# An antibody Fv against a bdelloid death effector domain

The target was a protein from bdelloid rotifers that contains a death effector domain (DED), and the sequence used may cover only that domain.

Target sequence: MDQNSLRLRTLLIDIGDKLSNDDRITLGFLLADDVPRRDLDTIARDKRTSMNIIWETLINRQKITPENVDYLILRLENIRRMDLVRQLKQYSSTVKSGNPVVKSSTSSDLFNRIDP

Starting Fv, heavy and light variable domains: VH: QVQLVQSGAEVKKPGASVKVSCKASGYTFTKSQINWVRQAPGQGLEWMGWILTHENHANYAQKVQGRVTMTADTSTSTAYMDLRSLRSDDTAVYYCARILLMSETRAMDVWGQGTTVTVSS VL: DIVMTQTPLSLSVTPGQPASISCKSSQSLSDGFGSNYLYWYLQKPGQPPQLLIYKASNRFSGVPDRFSGSGSGTDFTLKISRVEAEDVGIYYCMQDIQTTLTFGQGTKVEIK

Predicted structure:
């Protein structure tokens, strides 16, 4: 797994943990075109269920990628979770400045040292 | 062609309730947040709350928390604001206004014509 | 709640002259990444409010280019480069960065 994919998944777990039950319901409406209803209903009814099934669906459908989280930014903005919007924009800013130094500890360089 | 059309003027006594309707046309109602904003005579605008129409999920201003209920009927594309335990300082024009979901504008771009509510003994 | 303070509260302008309205918020309306969740509305006499400016500086569709918004953080300005008779009314700023929305007190613009 590359460094940016790990950073994205770590970010999504943290965001999921910060969503209230009301947030899950309102966000679920905005995901309905891209996430199966079964999964949306599961997270709405069982408050202990992780958001990870939703995140993996969106990643697999390439609605969210390590390079582009704008899909989620727009939806969190619509449900008024501006704290999470800022968190995603910070992530996006870091990734879009990318490999600012290829010759120093970049994500790819760090990834090569840790996981052959 | 996008419109929000509100119910007519109401005269109420203190302690009564009022329910104002806001019927949407010309767009997909369930893709909107409906805001309610009031204006007392000679005063400025005061936001009362919003409702996400598809989920019937509402958020209210602190000043009216506990006295207001906002609902939406998706089958008739109509939003409602029910204000209870009316007081004379609830006398105002009540507006509904939409924010279209998934829009970068994120603003109240269409307003109803207003509903005058008068609370007097 | 975020308090929105407008100055002046009333403004008399000779037609064709510029007008400037200040709006200050008690907390930052910035996301730190270039977006400011500040909005301007005009309420003409006898009418509901209408949107002029969204996200501090963007003119809404159909709004004349004599209207411009600027500012960031806590300090915002609406400018009308040449006031016309149709511009009379009450101008409101509004924040939409939280789950609750708040308006400024309004600025009444009149023609001398």
């Amino acid at each position: 797994m590359d460094q940016n994919s790990l950073r994205l998944r770590t970010l999504l777990i943290d965001i999921g943990d910060k969503l209230s039950n009301d947030d899950r319901i309102t966000l679920g409406f905005l995901l309905a075109d891209d996430v199966p209803r079964r999964d949306l209903d599961t997270i709405a009814r069982d408050k202990r269920t992780s958001m990870n099934i939703i995140w993996e669906t969106l990643i697999n459908r390439q609605k969210i990628t390590p390079e582009n989280v704008d899909y989620l930014i727009l939806r969190l903005e619509n449900i008024r979770r501006m704290d999470l919007v800022r968190q995603l924009k910070q992530y996006s800013s870091t990734v879009k400045s990318g490999n600012p130094v290829v010759k120093s500890s970049t994500s790819s360089d760090l990834f090569n040292r840790i996981d052959p | 062609q996008v419109q929000l059309v509100q119910s007519g003027a109401e005269v109420k006594k203190p302690g009564a309730s009022v329910k104002v309707s806001c019927k949407a046309s010309g767009y997909t109602f369930t893709k909107s947040q409906i805001n309610w904003v009031r204006q007392a005579p000679g005063q400025g605008l005061e936001w009362m709350g919003w409702i996400l129409t598809h989920e019937n999920h509402a958020n209210y201003a602190q000043k009216v928390q506990g006295r207001v209920t906002m609902t939406a009927d998706t089958s008739t594309s109509t939003a409602y604001m029910d204000l209870r335990s009316l007081r004379s300082d609830d006398t105002a024009v009540y507006y509904c206004a939409r924010i279209l979901l998934m829009s970068e504008t994120r603003a109240m771009d269409v307003w109803g014509q207003g509903t005058t509510v008068t609370v007097s003994s | 709640d975020i308090v929105m303070t407008q100055t002046p509260l009333s403004l008399s302008v000779t037609p064709g002259q510029p007008a400037s309205i200040s709006c200050k918020s008690s907390q930052s309306l910035s996301d730190g990444f270039g977006s400011n969740y500040l909005y301007w509305y005009l309420q003409k006499p006898g009418q509901p409010p209408q949107l002029l400016i969204y996200k501090a500086s963007n003119r809404f569709s159909g709004v004349p280019d004599r209207f411009s918004g600027s500012g960031s953080g806590t300090d915002f300005t609406l400018k009308i480069s040449r006031v016309e008779a149709e511009d009379v009314g009450i101008y409101y700023c509004m924040q939409d960065i939280q789950t609750t929305l708040t308006f400024g007190q309004g600025t009444k613009v009149e023609i001398k």

The site was largely helical. It combined the target's hydrophobic F29, L30 and M82 with charged residues such as E77, K89 and, in a loop, R80. Numbering is sequential along each chain and follows no antibody scheme. All structures and binding effects here were inferred by computation, and none was measured. Each substitution was made in the current lead, the best design up to that point, and compared with it.

## CDR-L1 and the hydrophobic patch under CDR-H3

Light S35M gave a binder likely on par with the current lead, which was the starting Fv. The serine, in CDR-L1, only grazed target K89, and methionine did the same. The longer side chain found nothing new to grip, so serine stayed.

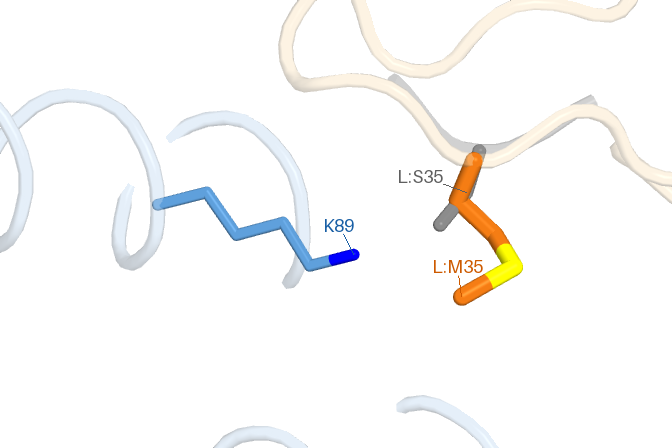
Light S35M beside target K89, with the old side chain in gray, the new one in orange and the target in blue. Here and below, any dashes link polar atoms that lie close in one sampled model; the description keeps to bonds found in a majority of the models.

With heavy L101Y, predicted binding went down. The leucine in CDR-H3 had rested against target F29 and L30, whereas the tyrosine variant could not be placed reliably on the target. This hydrophobic patch may have had too little room for a larger ring with a polar tip.

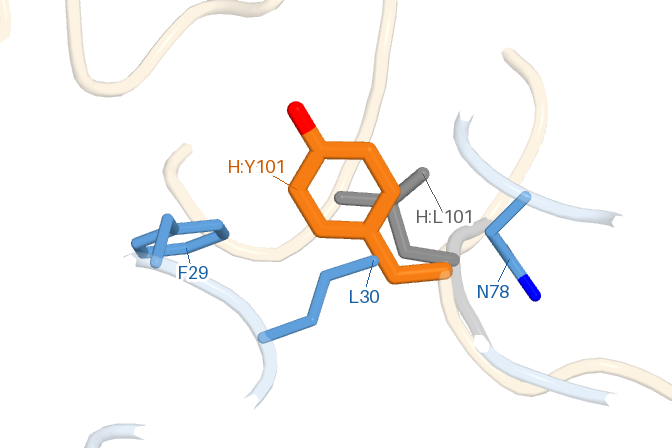
Heavy L101Y, laid onto the earlier design's pose, with target F29, L30 and N78.

The light D31N variant was predicted to be far less able to bind. The aspartate in CDR-L1 had lain against target R86 and formed a salt bridge with K89; with asparagine, no dependable binding mode emerged. Asparagine is nearly the same shape but neutral, which points to the negative charge as the feature this basic stretch of helix required.

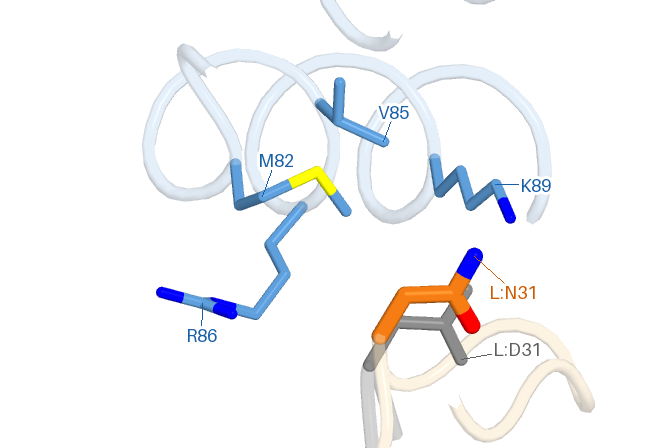
Light D31N, laid onto the earlier design's pose, with target M82, V85, R86 and K89.

## The light chain along target M82 to Q90

Light I97T left modelled binding essentially unaffected. The isoleucine in CDR-L3 had leaned on target M82, while the smaller threonine only brushed M82 and R80. That packing was apparently worth little, but nothing was gained either, and the lead kept isoleucine.

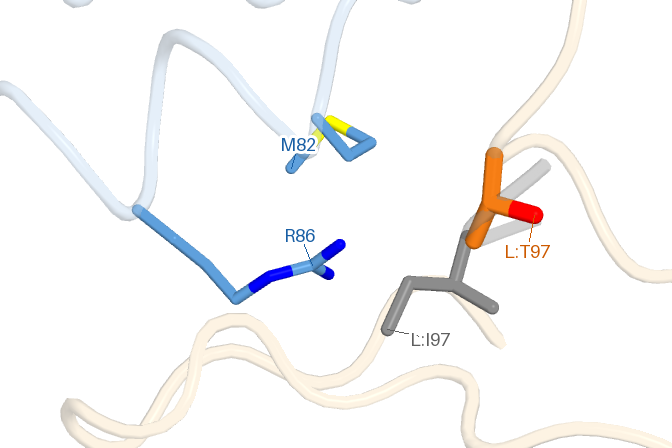
Light I97T near target M82 and R86.

Light I97Q likely made a poorer binder than the current lead. Where isoleucine had met target M82, glutamine left the pose of the complex uncertain. Since threonine had loosened the same contact harmlessly, lost packing alone seemed an unlikely cause. The position may accommodate a compact, beta-branched residue more easily than a long polar one.

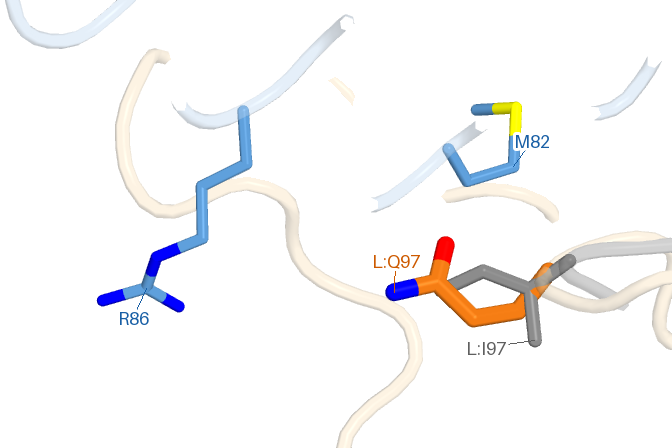
Light I97Q near target M82 and R86.

With light F33E, computed binding fell steeply. The CDR-L1 phenylalanine had lain across target K89 and Q90, and the glutamate variant had no trustworthy placement. An acid might look attractive beside a lysine, but lysine and glutamine also have hydrocarbon stems. The ring probably covered these in a way a carboxylate could not.

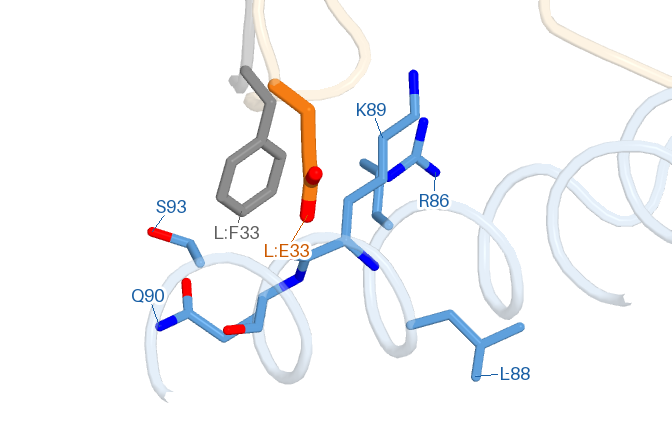
Light F33E, laid onto the earlier design's pose, with target R86, K89, Q90 and S93.

## The heavy-chain loops around target F29 and N78

The heavy E55Y variant was expected to be about as able to bind as the current lead. In CDR-H2, glutamate had touched target F29, and tyrosine spread over I25 and T26 as well. Light D31 also settled against target K89. The broader contact brought no clear benefit, for reasons the structure did not reveal, and the substitution was dropped.

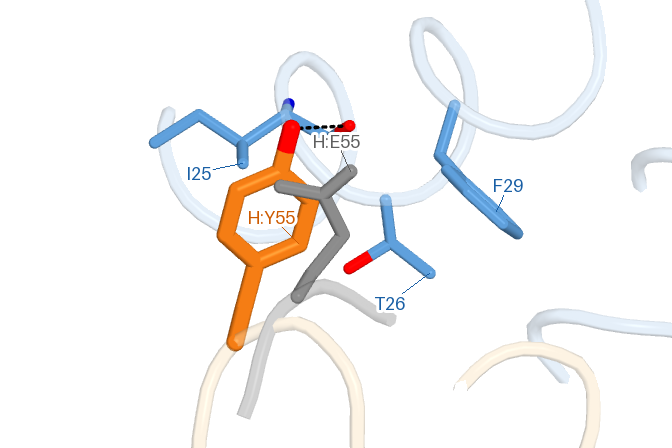
Heavy E55Y with target I25, T26 and F29.

Heavy M102P greatly enhanced predicted binding, and this variant became the current lead. The CDR-H3 methionine had contacted target L30, L74 and R75, with a backbone hydrogen bond to N78. Proline kept only the R75 contact, but its neighbours adjusted: heavy S103 now made a backbone hydrogen bond to target N78, and heavy R106 moved against the same residue. Proline restricts the backbone, so it may have held the loop in a shape suited to the site. Its own reduced contacts would not explain the gain.

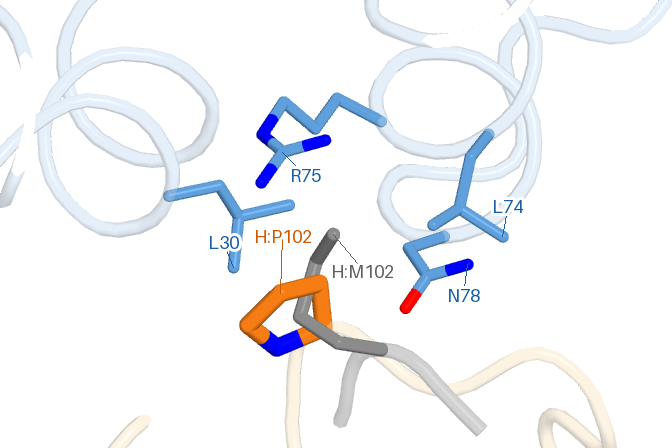
Heavy M102P with target L30, L74, R75 and N78.

Heavy K31H likely gave a weaker binder than this new lead. There, the CDR-H1 lysine formed a salt bridge with target D33, whereas the shorter, mostly neutral histidine only skimmed F29. Heavy L52 lost contact with target F29, and heavy L101 with F29 and L30. In exchange, heavy W50 met target R80, heavy E55 hydrogen-bonded to target T26, and light F33 reached target S93. These additions apparently did not repay the lost ion pair and hydrophobic packing.

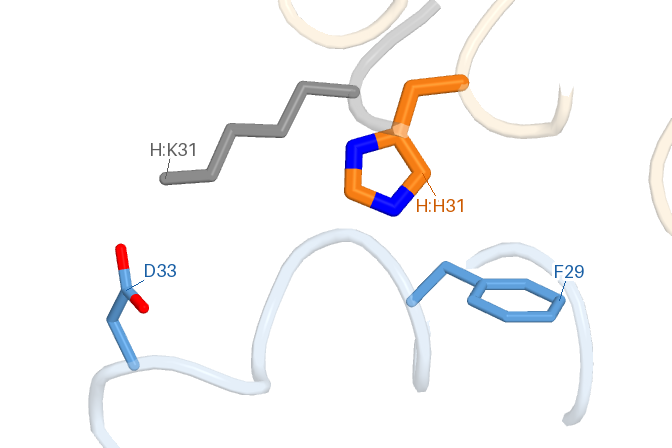
Heavy K31H with target F29 and D33.

## Around target E77 and R80

With light D96Y, predicted binding dropped sharply. The aspartate in CDR-L3 had formed a salt bridge with target R80, and the tyrosine variant yielded no convincing pose. The substitution removed the arginine's counter-charge and added bulk, and either could have contributed.

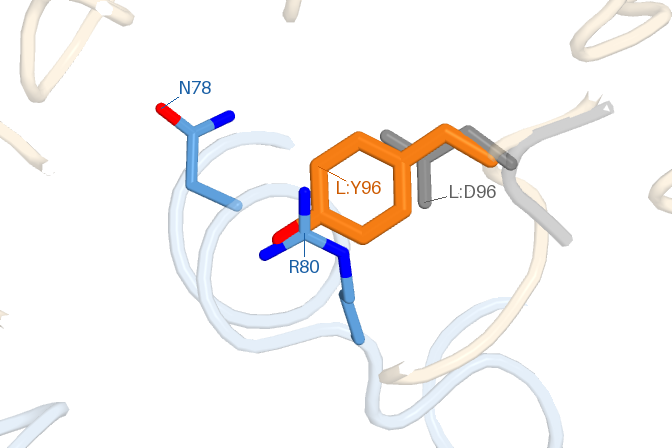
Light D96Y, laid onto the earlier design's pose, with target N78 and R80.

The light K55S variant was modelled as much less able to bind. The CDR-L2 lysine had made a salt bridge to target E77, while serine held no consistent contact. The Fv shifted, heavy E55 came away from target I25, and light D31 ended up near target E77, acid against acid. The lysine probably both balanced E77 and helped set the orientation of the Fv.

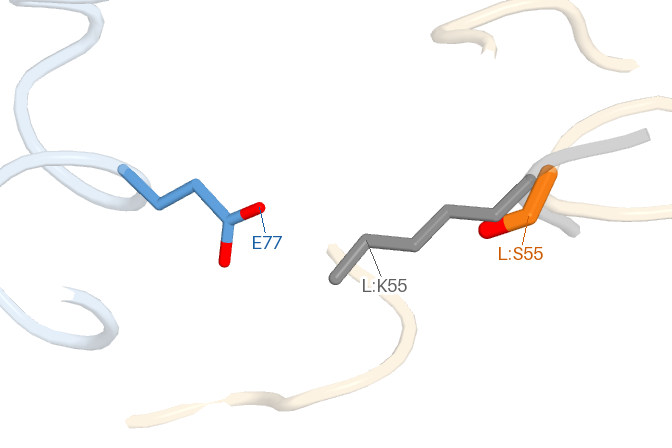
Light K55S with target E77.

Heavy Q33I diminished computed binding. The CDR-H1 glutamine had hydrogen-bonded to target R80, which an isoleucine side chain cannot do, and the replacement scarcely reached target N78. Heavy L52 and L101 lost target F29, and heavy P102 lost target R75, although heavy E104 picked up target L74. The hydrogen bond may therefore have helped seat the neighbouring loops too.

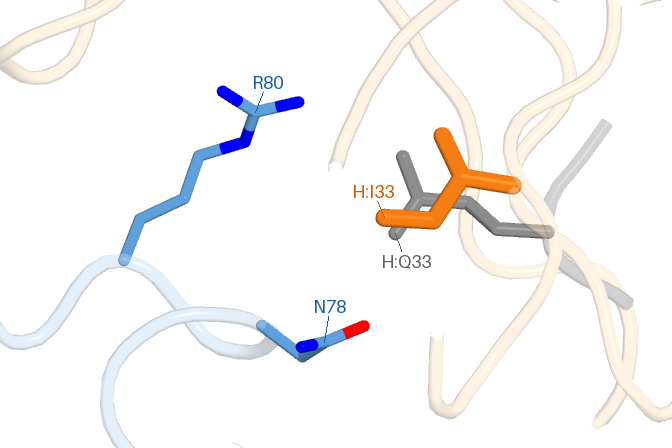
Heavy Q33I with target N78 and R80.

Light D96W likely made a far poorer binder than the current lead. Tryptophan did lie against target R80, but the aspartate's salt bridge was gone. Aromatic rings often pair well with arginine, yet neither this one nor tyrosine could stand in for the acid. Both results suggested a need for a small, negative side chain, without separating size from charge.

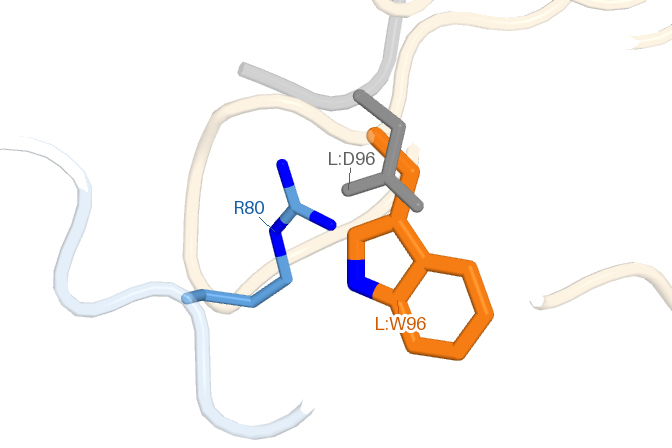
Light D96W with target R80.

With light T99K, predicted binding went up, and the substitution was kept. The CDR-L3 threonine had made only glancing contact with target R80. Lysine ran alongside that arginine and formed salt bridges with target D22 and D23. Heavy H57 also gained a hydrogen bond to target D22, and light S30 a backbone hydrogen bond to target R86. The benefit plausibly came from a side chain long enough to carry a positive charge to the acidic patch.

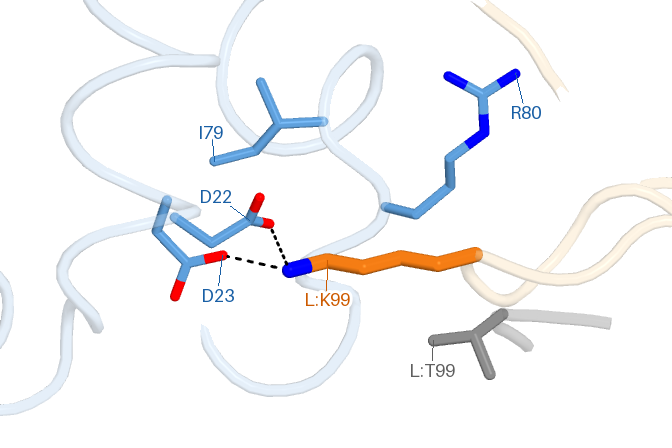
Light T99K with target D22, D23, I79 and R80.

## The whole interface

The best design of the series carried heavy M102P and light T99K. It was predicted to bind far better than the starting Fv, with moderate confidence in the modelled interface.

Final Fv: VH: QVQLVQSGAEVKKPGASVKVSCKASGYTFTKSQINWVRQAPGQGLEWMGWILTHENHANYAQKVQGRVTMTADTSTSTAYMDLRSLRSDDTAVYYCARILLPSETRAMDVWGQGTTVTVSS VL: DIVMTQTPLSLSVTPGQPASISCKSSQSLSDGFGSNYLYWYLQKPGQPPQLLIYKASNRFSGVPDRFSGSGSGTDFTLKISRVEAEDVGIYYCMQDIQKTLTFGQGTKVEIK

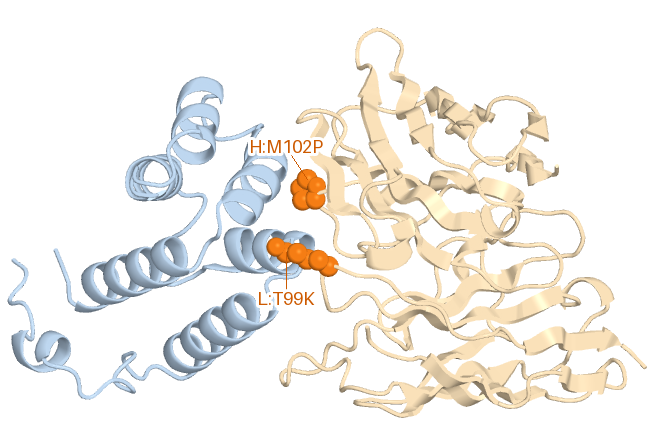
The final complex, with the target in pale blue, the binder in pale orange and the side chains of heavy P102 and light K99 as orange spheres.

For this target, the predictions favored matched charges: acids at light 31 and 96 facing target K89 and R80, and lysines at light 55, light 99 and heavy 31 facing target E77, the D22/D23 patch and D33, respectively. They also favored glutamine at heavy 33 to hydrogen-bond with target R80, phenylalanine at light 33 over target K89 and Q90, leucine at heavy 101 on target F29 and L30, and proline at heavy 102, probably to shape CDR-H3.

Light 35 tolerated methionine, light 97 threonine and heavy 55 tyrosine, all without clear gain. The predictions disfavored removing the salt bridges, putting aromatic bulk at light 96 or heavy 101, and introducing an acid at light 33, isoleucine at heavy 33 or glutamine at light 97.